The target was pyridoxamine 5'-phosphate oxidase putative domain-containing protein.

Target sequence: MDERQGSGPEHRAGPTERAHRTRPAEQDHRTRLTEQECREVLARTPAARLAVTRRGLPRIELVGLVHFDGEPVALLPEDSPVARALSEVISPRRLVALQTDDLTDSRREVHSVTAVARPRWIVGFDDVRECRRIAEARGLDVRSDTWFLAMTHPVLAGRRVSLRSVGQVPQDHARR

Starting minibinder sequence: DDEDDRALIGELVFAIMANARKKGLNRKEIRREIERVFKENKGNQKKIIRDLRRILRRVLRAR

Structure prediction before any mutation:
């Protein structure tokens, strides 16, 4: 019995059906960092951007980054825009976002990690002293008005961002 | 609950110190008060919160 397929290539995996079933999940797997990879990026990057929203307005600030007691910890000056936004309303259940990026050893990718977390000011005397010691050992500028904000219970999401290196430019079109 | 109390304690301390600066109060004395609250109530977060709220109320009302 011969099976004749009158339906050629256009019927086996129509672009529309493949796009709906596979594209988002497969792209997520290819570009998504694992949780462990996210933690490793956070552990080795000394700076991040911390974002909060106050009355519908976003505030973003570059902050120093360390780890203490198993959590990412941001360094903020007391008078920073983000610190001021956090101080306007006492809200122990609010969420903030922190994002850091790391250029891979191959320089072909940036690994970008976002942490969404409940912020907690570190205020115990011994804990503050240890955070200061850790930050100084990392070469960060720690001033008398520096505060430490722990990112508690962080929900991590990470992505690989591809870079086009100069060395992959076509030979006959290279411009310097 | 315990995490809520830790977060609230941190927010209260930050609010006290930031408002003390805005009002030109003696922050070294206020910091010492906060340290005493922690030492005297070690292990009792509810008492720490109560005492910190009292300090914050005083700071907010100062002129």
């Amino acid at each position: 019995m011969d099976e004749r397929q009158g339906s050629g290539p256009e019927h086996r995996a129509g672009p529309t059906e493949r796009a709906h079933r596979t594209r988002p999940a497969e792209q997520d797997h290819r570009t998504r960092l694992t949780e462990q990879e996210c933690r490793e990026v956070l552990a080795r990057t000394p700076a991040a951007r911390l974002a909060v929203t106050r009355r519908g307005l976003p505030r973003i600030e570059l902050v120093g980054l360390v780890h203490f007691d198993g959590e990412p910890v941001a360094l903020l000056p007391e008078d920073s825009p983000v610190a001021r936004a956090l101080s306007e309303v006492i809200s122990p259940r609010r969420l903030v976002a922190l994002q850091t990026d790391d250029l891979t050893d191959s320089r072909r990718e940036v690994h970008s990690v976002t942490a969404v977390a409940r912020p907690r000011w570190i205020v115990g005397f011994d804990d503050v002293r240890e955070c200061r010691r850790i930050a100084e050992a990392r070469g960060l500028d720690v001033r008398s008005d520096t505060w430490f904000l722990a990112m508690t219970h962080p929900v991590l999401a990470g992505r690989r961002v591809s870079l086009r290196s100069v060395g992959q430019v076509p030979q006959d079109h290279a411009r310097r | 609950d315990d995490e809520d109390d830790r977060a609230l304690i941190g927010e209260l301390v930050f609010a006290i110190m930031a408002n003390a600066r805005k009002k030109g109060l003696n922050r070294k004395e206020i910091r010492r008060e906060i340290e005493r609250v922690f030492k005297e109530n070690k292990g009792n977060q509810k008492k720490i919160i109560r005492d910190l709220r009292r300090i914050l109320r005083r700071v907010l009302r100062a002129r």

Every structure and binding outcome described here was computed rather than measured.

## Mutant 1

The binder bearing R6H, A7S, V13R and R27P was predicted to stick to the target far worse than the incumbent, the starting design. No reliable pose emerged. V13R put a charge where valine had met the target's hydrophobic V123 and W147, while R27P replaced a salt bridge to target E78 with a helix-disrupting proline. Either could have contributed.

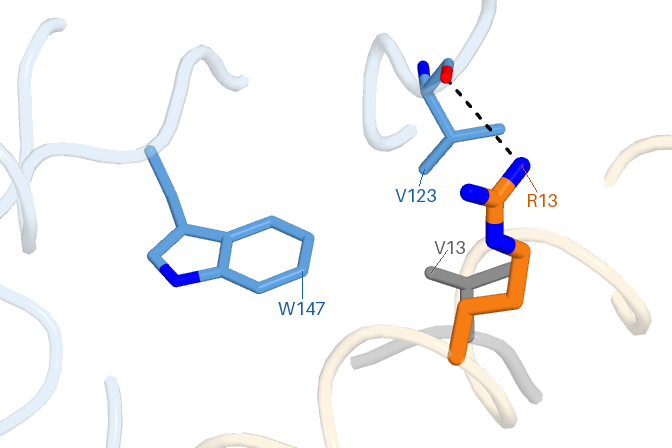
V13R beside target V123 and W147, with the old side chain gray, the new one orange and target residues blue. Each close-up shows one of several predicted models, with close polar atoms joined by dashes; the discussion ignores those that don't recur across predictions.

## Mutant 2

With L8P, V13A, A18L and R27K, the modelled hold on the target became far looser. Binder A13 no longer reached target W147, although K27 kept the salt bridge to target E78 and L18 grazed the surface. Proline may have distorted the first helix, where neighbouring contacts with target S91, P92 and R118 disappeared.

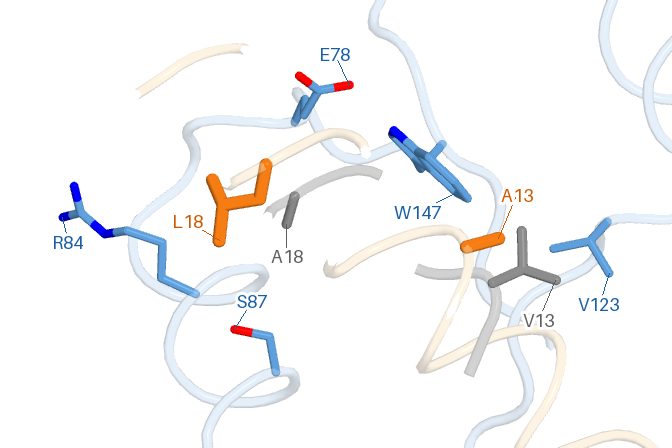
V13A and A18L with target E78, R84, S87, V123 and W147.

## Mutant 3

L8Y, R21W and R27K made predicted binding weaker. Binder Y8 packed against target I90 and K27 remained paired with target E78, but W21 could not replace arginine's salt bridge to that glutamate. Contacts with target S91 and P92 also diminished.

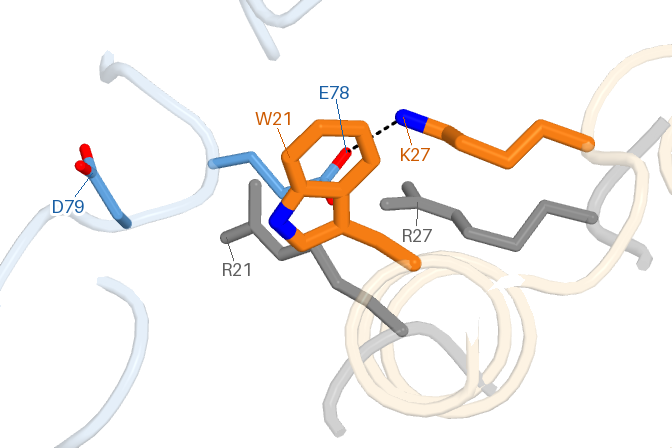
R21W and R27K near target E78 and D79.

## Mutant 4

For E11S, V13L and M17W, predicted binding was down. Binder S11 kept target I90 but lost glutamate's links to S91 and R94. The larger binder residues added no partners: W17 still met target W147, whereas L13 lost it. The salt bridge from binder R27 to target E78 also vanished.

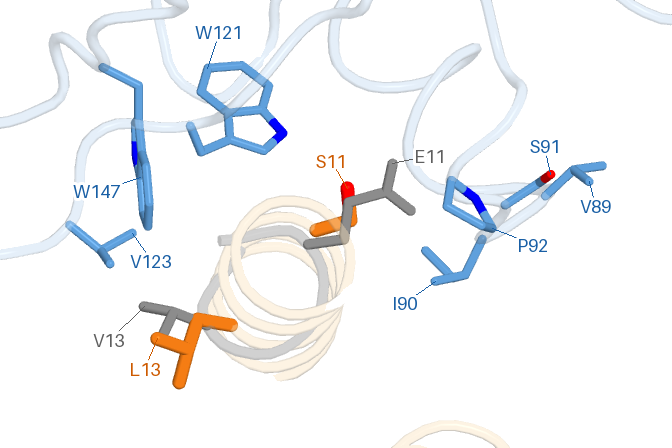
E11S and V13L with target I90, S91, V123 and W147.

## Mutant 5

The D4W, G10L, M17I and R21A mutant was expected to bind far worse. It had no dependable pose, so any explanation was tentative. The edits removed the charges that had paired binder D4 with target R93 and R118, and binder R21 with target E78. Leucine may also have crowded target W121 and V123, which glycine had only skirted.

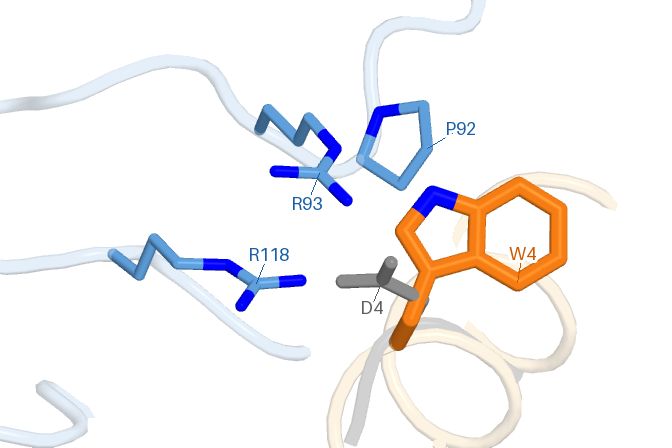
D4W laid onto the earlier design's pose, beside target P92, R93 and R118.

## Mutant 6

With D4N, E11P and M17I, the binder fell far short of the incumbent in prediction. Neutral binder N4 touched target P92 but gave up the arginine salt bridges, while I17 retained target W147. Binder P11 lay against target I90 and W121, although a mid-helix proline probably strained the backbone.

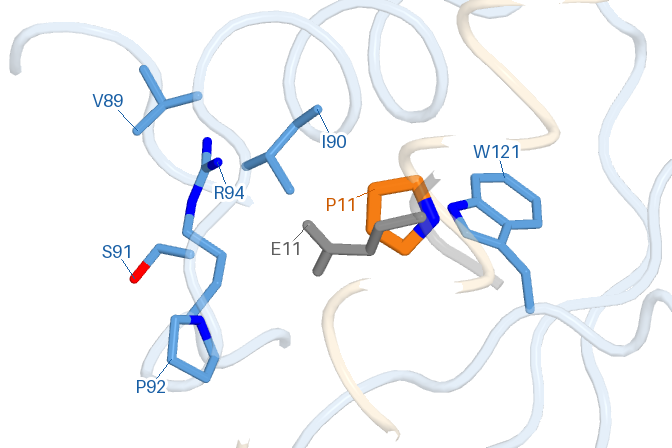
E11P with target I90, S91, R94 and W121.

## Mutant 7

The binder bearing A7I, A15V and E35N was predicted to stick better, and became the incumbent with all three edits. Alanine 7 had reached only target P92; isoleucine also lay against R118 and R120, whose long side chains offer nonpolar surface. Binder V15 turned a glancing contact into packing on target S87 and I90, while N35 made no lasting contact. Fuller packing along the first helix plausibly explained the gain.

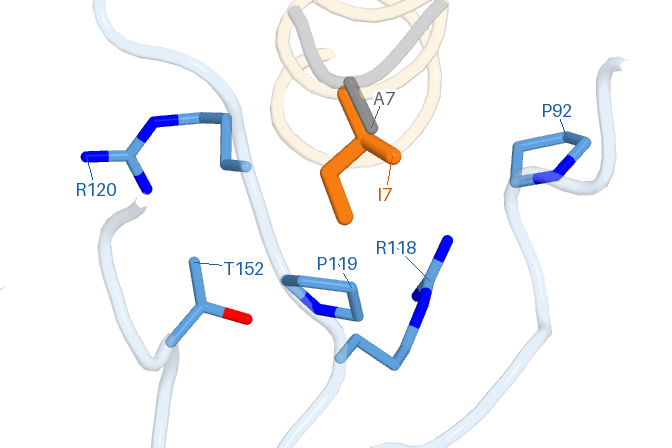
A7I among target P92, R118 and R120.

## Mutant 8

E3D, A18L, R31Y and I34A tightened the modelled hold, and all were carried into the new incumbent. Binder D3 exchanged a salt bridge to target R120 for one to R118, hydrogen-bonded to H153 and shed glutamate's unfavourable proximity to E71. Binder L18 packed against target E78, while A34 stayed off the interface.

On the second helix, arginine 31 had only brushed target W147. Tyrosine packed on target V123 and F125 and hydrogen-bonded to the V123 backbone, suiting both the greasy side chains and the polar main chain there. Binder N35 now bonded to the target's F125 backbone. No single edit could be credited.

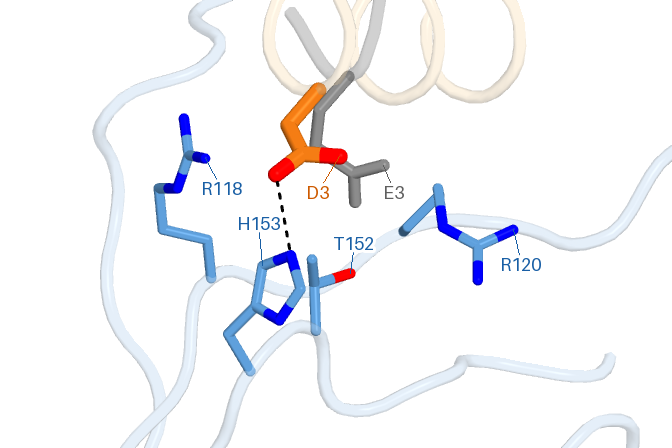
E3D with target R118, R120 and H153.

## Mutant 9

R6M, V13I, F14D and F38Y made predicted binding far weaker, leaving no trustworthy pose. Binder F14 had nestled among target E78, A83, S87, W121 and W147. Aspartate would put a charge against the tryptophans and near another acid, making F14D the likeliest cause, though it was never tested alone.

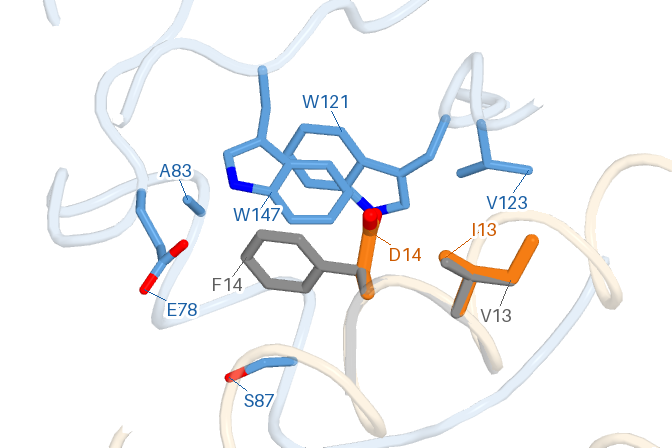
F14D and V13I laid onto the earlier design's pose, with target E78, W121, V123 and W147.

## Mutant 10

For I7T, G10E and R21V, predicted binding was sharply down. Binder T7 lost most of isoleucine's packing, and V21 forfeited salt bridges to target E78 and D79. Binder E10 paired with target R120, but D3 lost its links to target R118 and H153. The new ion pair apparently could not offset these losses.

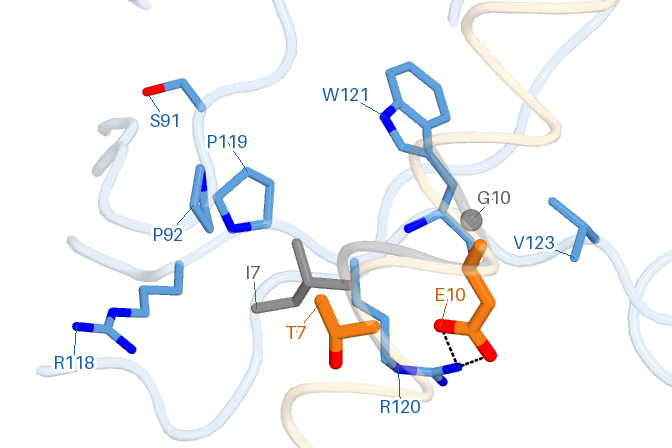
I7T and G10E near target P92, R118, R120 and V123.

## Mutant 11

The V13W, Y31A and N35S mutant was expected to bind worse. Binder W13 reached target W147 as well as V123, but A31 and S35 lost their packing and backbone hydrogen bonds at target V123 and F125. This suggested that the second helix's grip mattered.

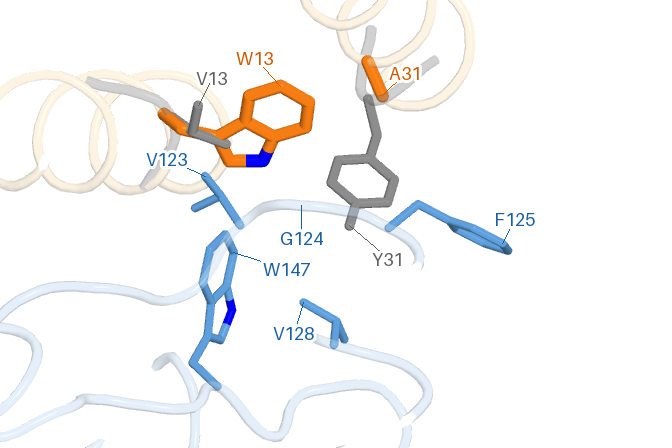
V13W and Y31A with target V123, F125 and W147.

## Mutant 12

With L8E, E11A, R32A and N44D, the binder performed much like the incumbent in prediction, and the edits were not kept. Binder E8 lost leucine's packing on target S91 and P92, and A11 retained only target I90, which binder L12 now also met. Positions 32 and 44 lay off the interface. The lost contacts seemed dispensable.

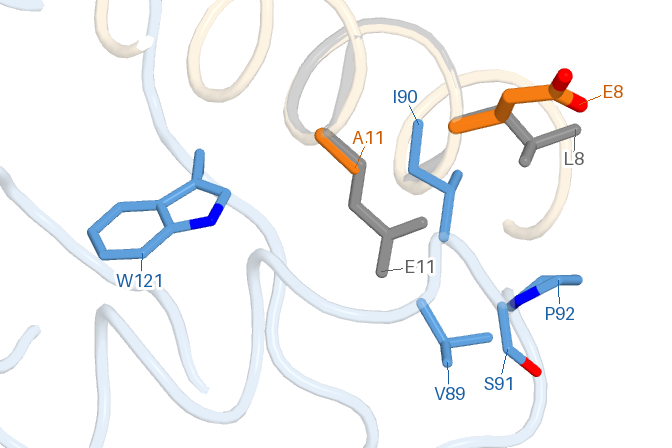
E11A and L8E beside target I90, S91 and P92.

## Mutant 13

The binder bearing I7Y, G10I, E11N and N35W was predicted to stick far worse. No credible pose was found. Added bulk at binder positions 7, 10 and 35 may have prevented close approach; as with leucine and glutamate earlier, replacing G10 accompanied a large loss.

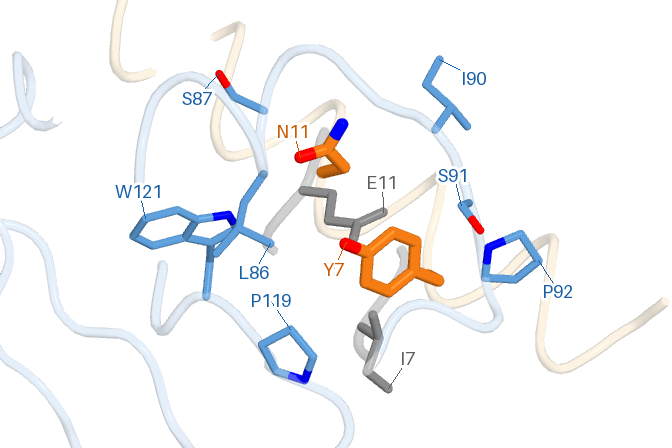
I7Y and E11N with target I90, S91, P92 and W121.

## Mutant 14

With R6D, I7M and Y31A, the computed hold was far looser. Binder D6 removed a like-charge approach to target R120 but formed no salt bridge and lost arginine's packing. Binder M7 kept isoleucine's partners and added target T152. Removing Y31 again cost its contacts with target V123 and F125, though the contacts did not clearly explain the larger drop this time.

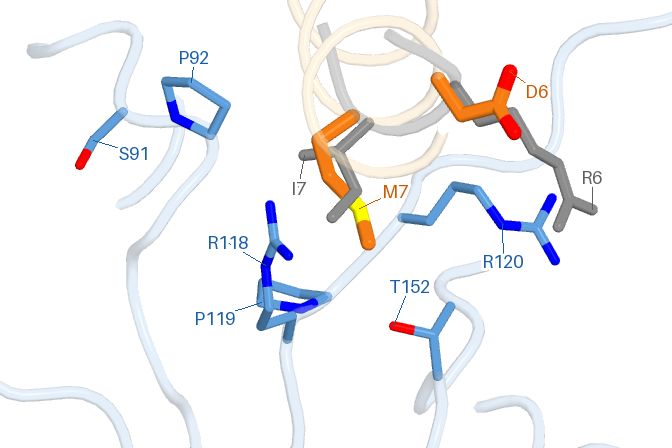
I7M and R6D near target P92, R118, R120 and T152.

## Mutant 15

D4A, L8D, L18Y and R27Y made predicted binding far weaker. The pose shifted, and salt bridges from binder positions 3, 4 and 27 disappeared. Binder Y18 spread across target E78, A83, R84 and S87, and D8 bonded to the target's W121 backbone, but these new contacts apparently did not compensate.

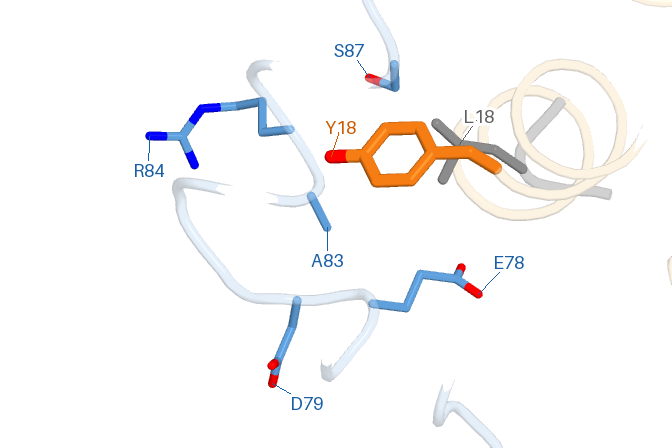
L18Y with target E78, A83, R84 and S87.

## Mutant 16

For D1S, E11A, V15L and R50E, predicted binding was flat, and the incumbent stood. Binder L15 covered target S87 and I90 as valine had, while positions 1 and 50 made no stable contact. E11A again removed a hydrogen bond to the target's S91 backbone without evident cost.

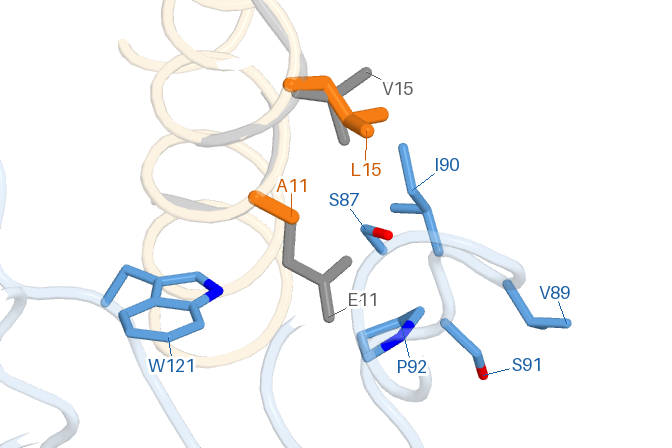
E11A and V15L beside target S87, I90 and S91.

## Mutant 17

The D3G, I7L and L18W mutant was expected to bind worse. Binder L7 added target P119 to isoleucine's partners, and W18 gained target R84, S87 and a backbone hydrogen bond to E78. However, binder G3 lost target R118 and H153, and binder R21 lost target D79. Those polar links may have outweighed the extra packing.

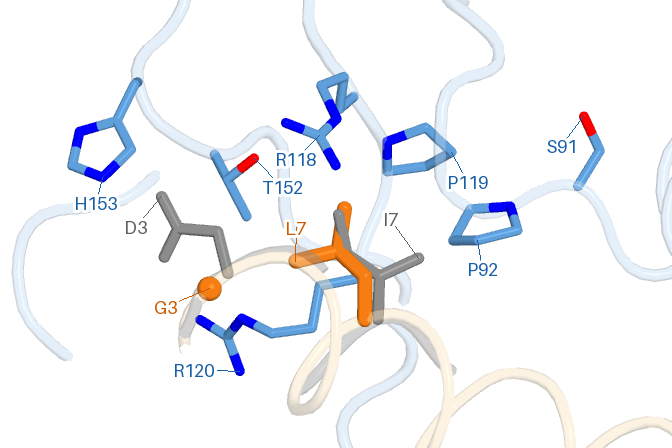
I7L and D3G with target R118, P119, R120 and H153.

## What the target favored

Mutant 8 was the best design overall, combining E3D, A7I, A15V, A18L, R31Y, I34A and E35N. It had a confidently modelled interface and was predicted to bind far better than the start.

Final sequence: DDDDDRILIGELVFVIMLNARKKGLNRKEIYREANRVFKENKGNQKKIIRDLRRILRRVLRAR

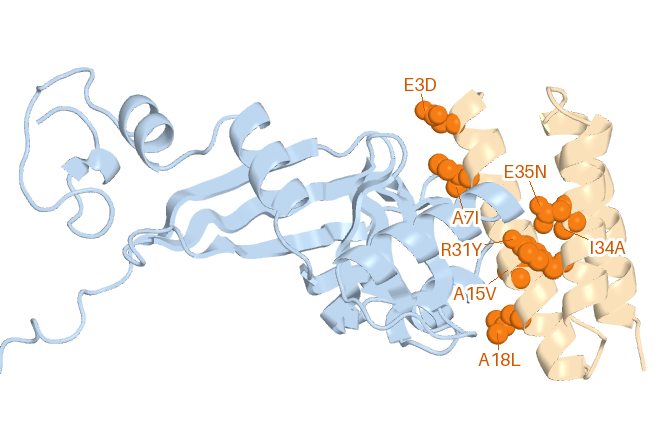
The final complex, with the target pale blue, the binder pale orange and side chains differing from the start as orange spheres.

Because edits came in groups, individual preferences remained inferences. The predictions favored complementary charges at both ends of the first helix: binder D3 and D4 facing target R93, R118 and H153, and binder R21, supported by R27, facing the acidic patch at target E78 and D79.

Between these ends, they favored aromatic binder F14 against target W121 and W147, flanked by V13 and M17, with glycine at 10 and moderate aliphatic side chains at 7, 15 and 18. On the second helix, they favored Y31, N35 and F38 along target V123 to F125, combining packing with backbone hydrogen bonds.

Binder positions 8 and 11 tolerated some substitution. The predictions disfavored helical prolines, charges at 13 or 14, side chains at 10, removal of Y31, and extra bulk gained at the expense of the flanking salt bridges.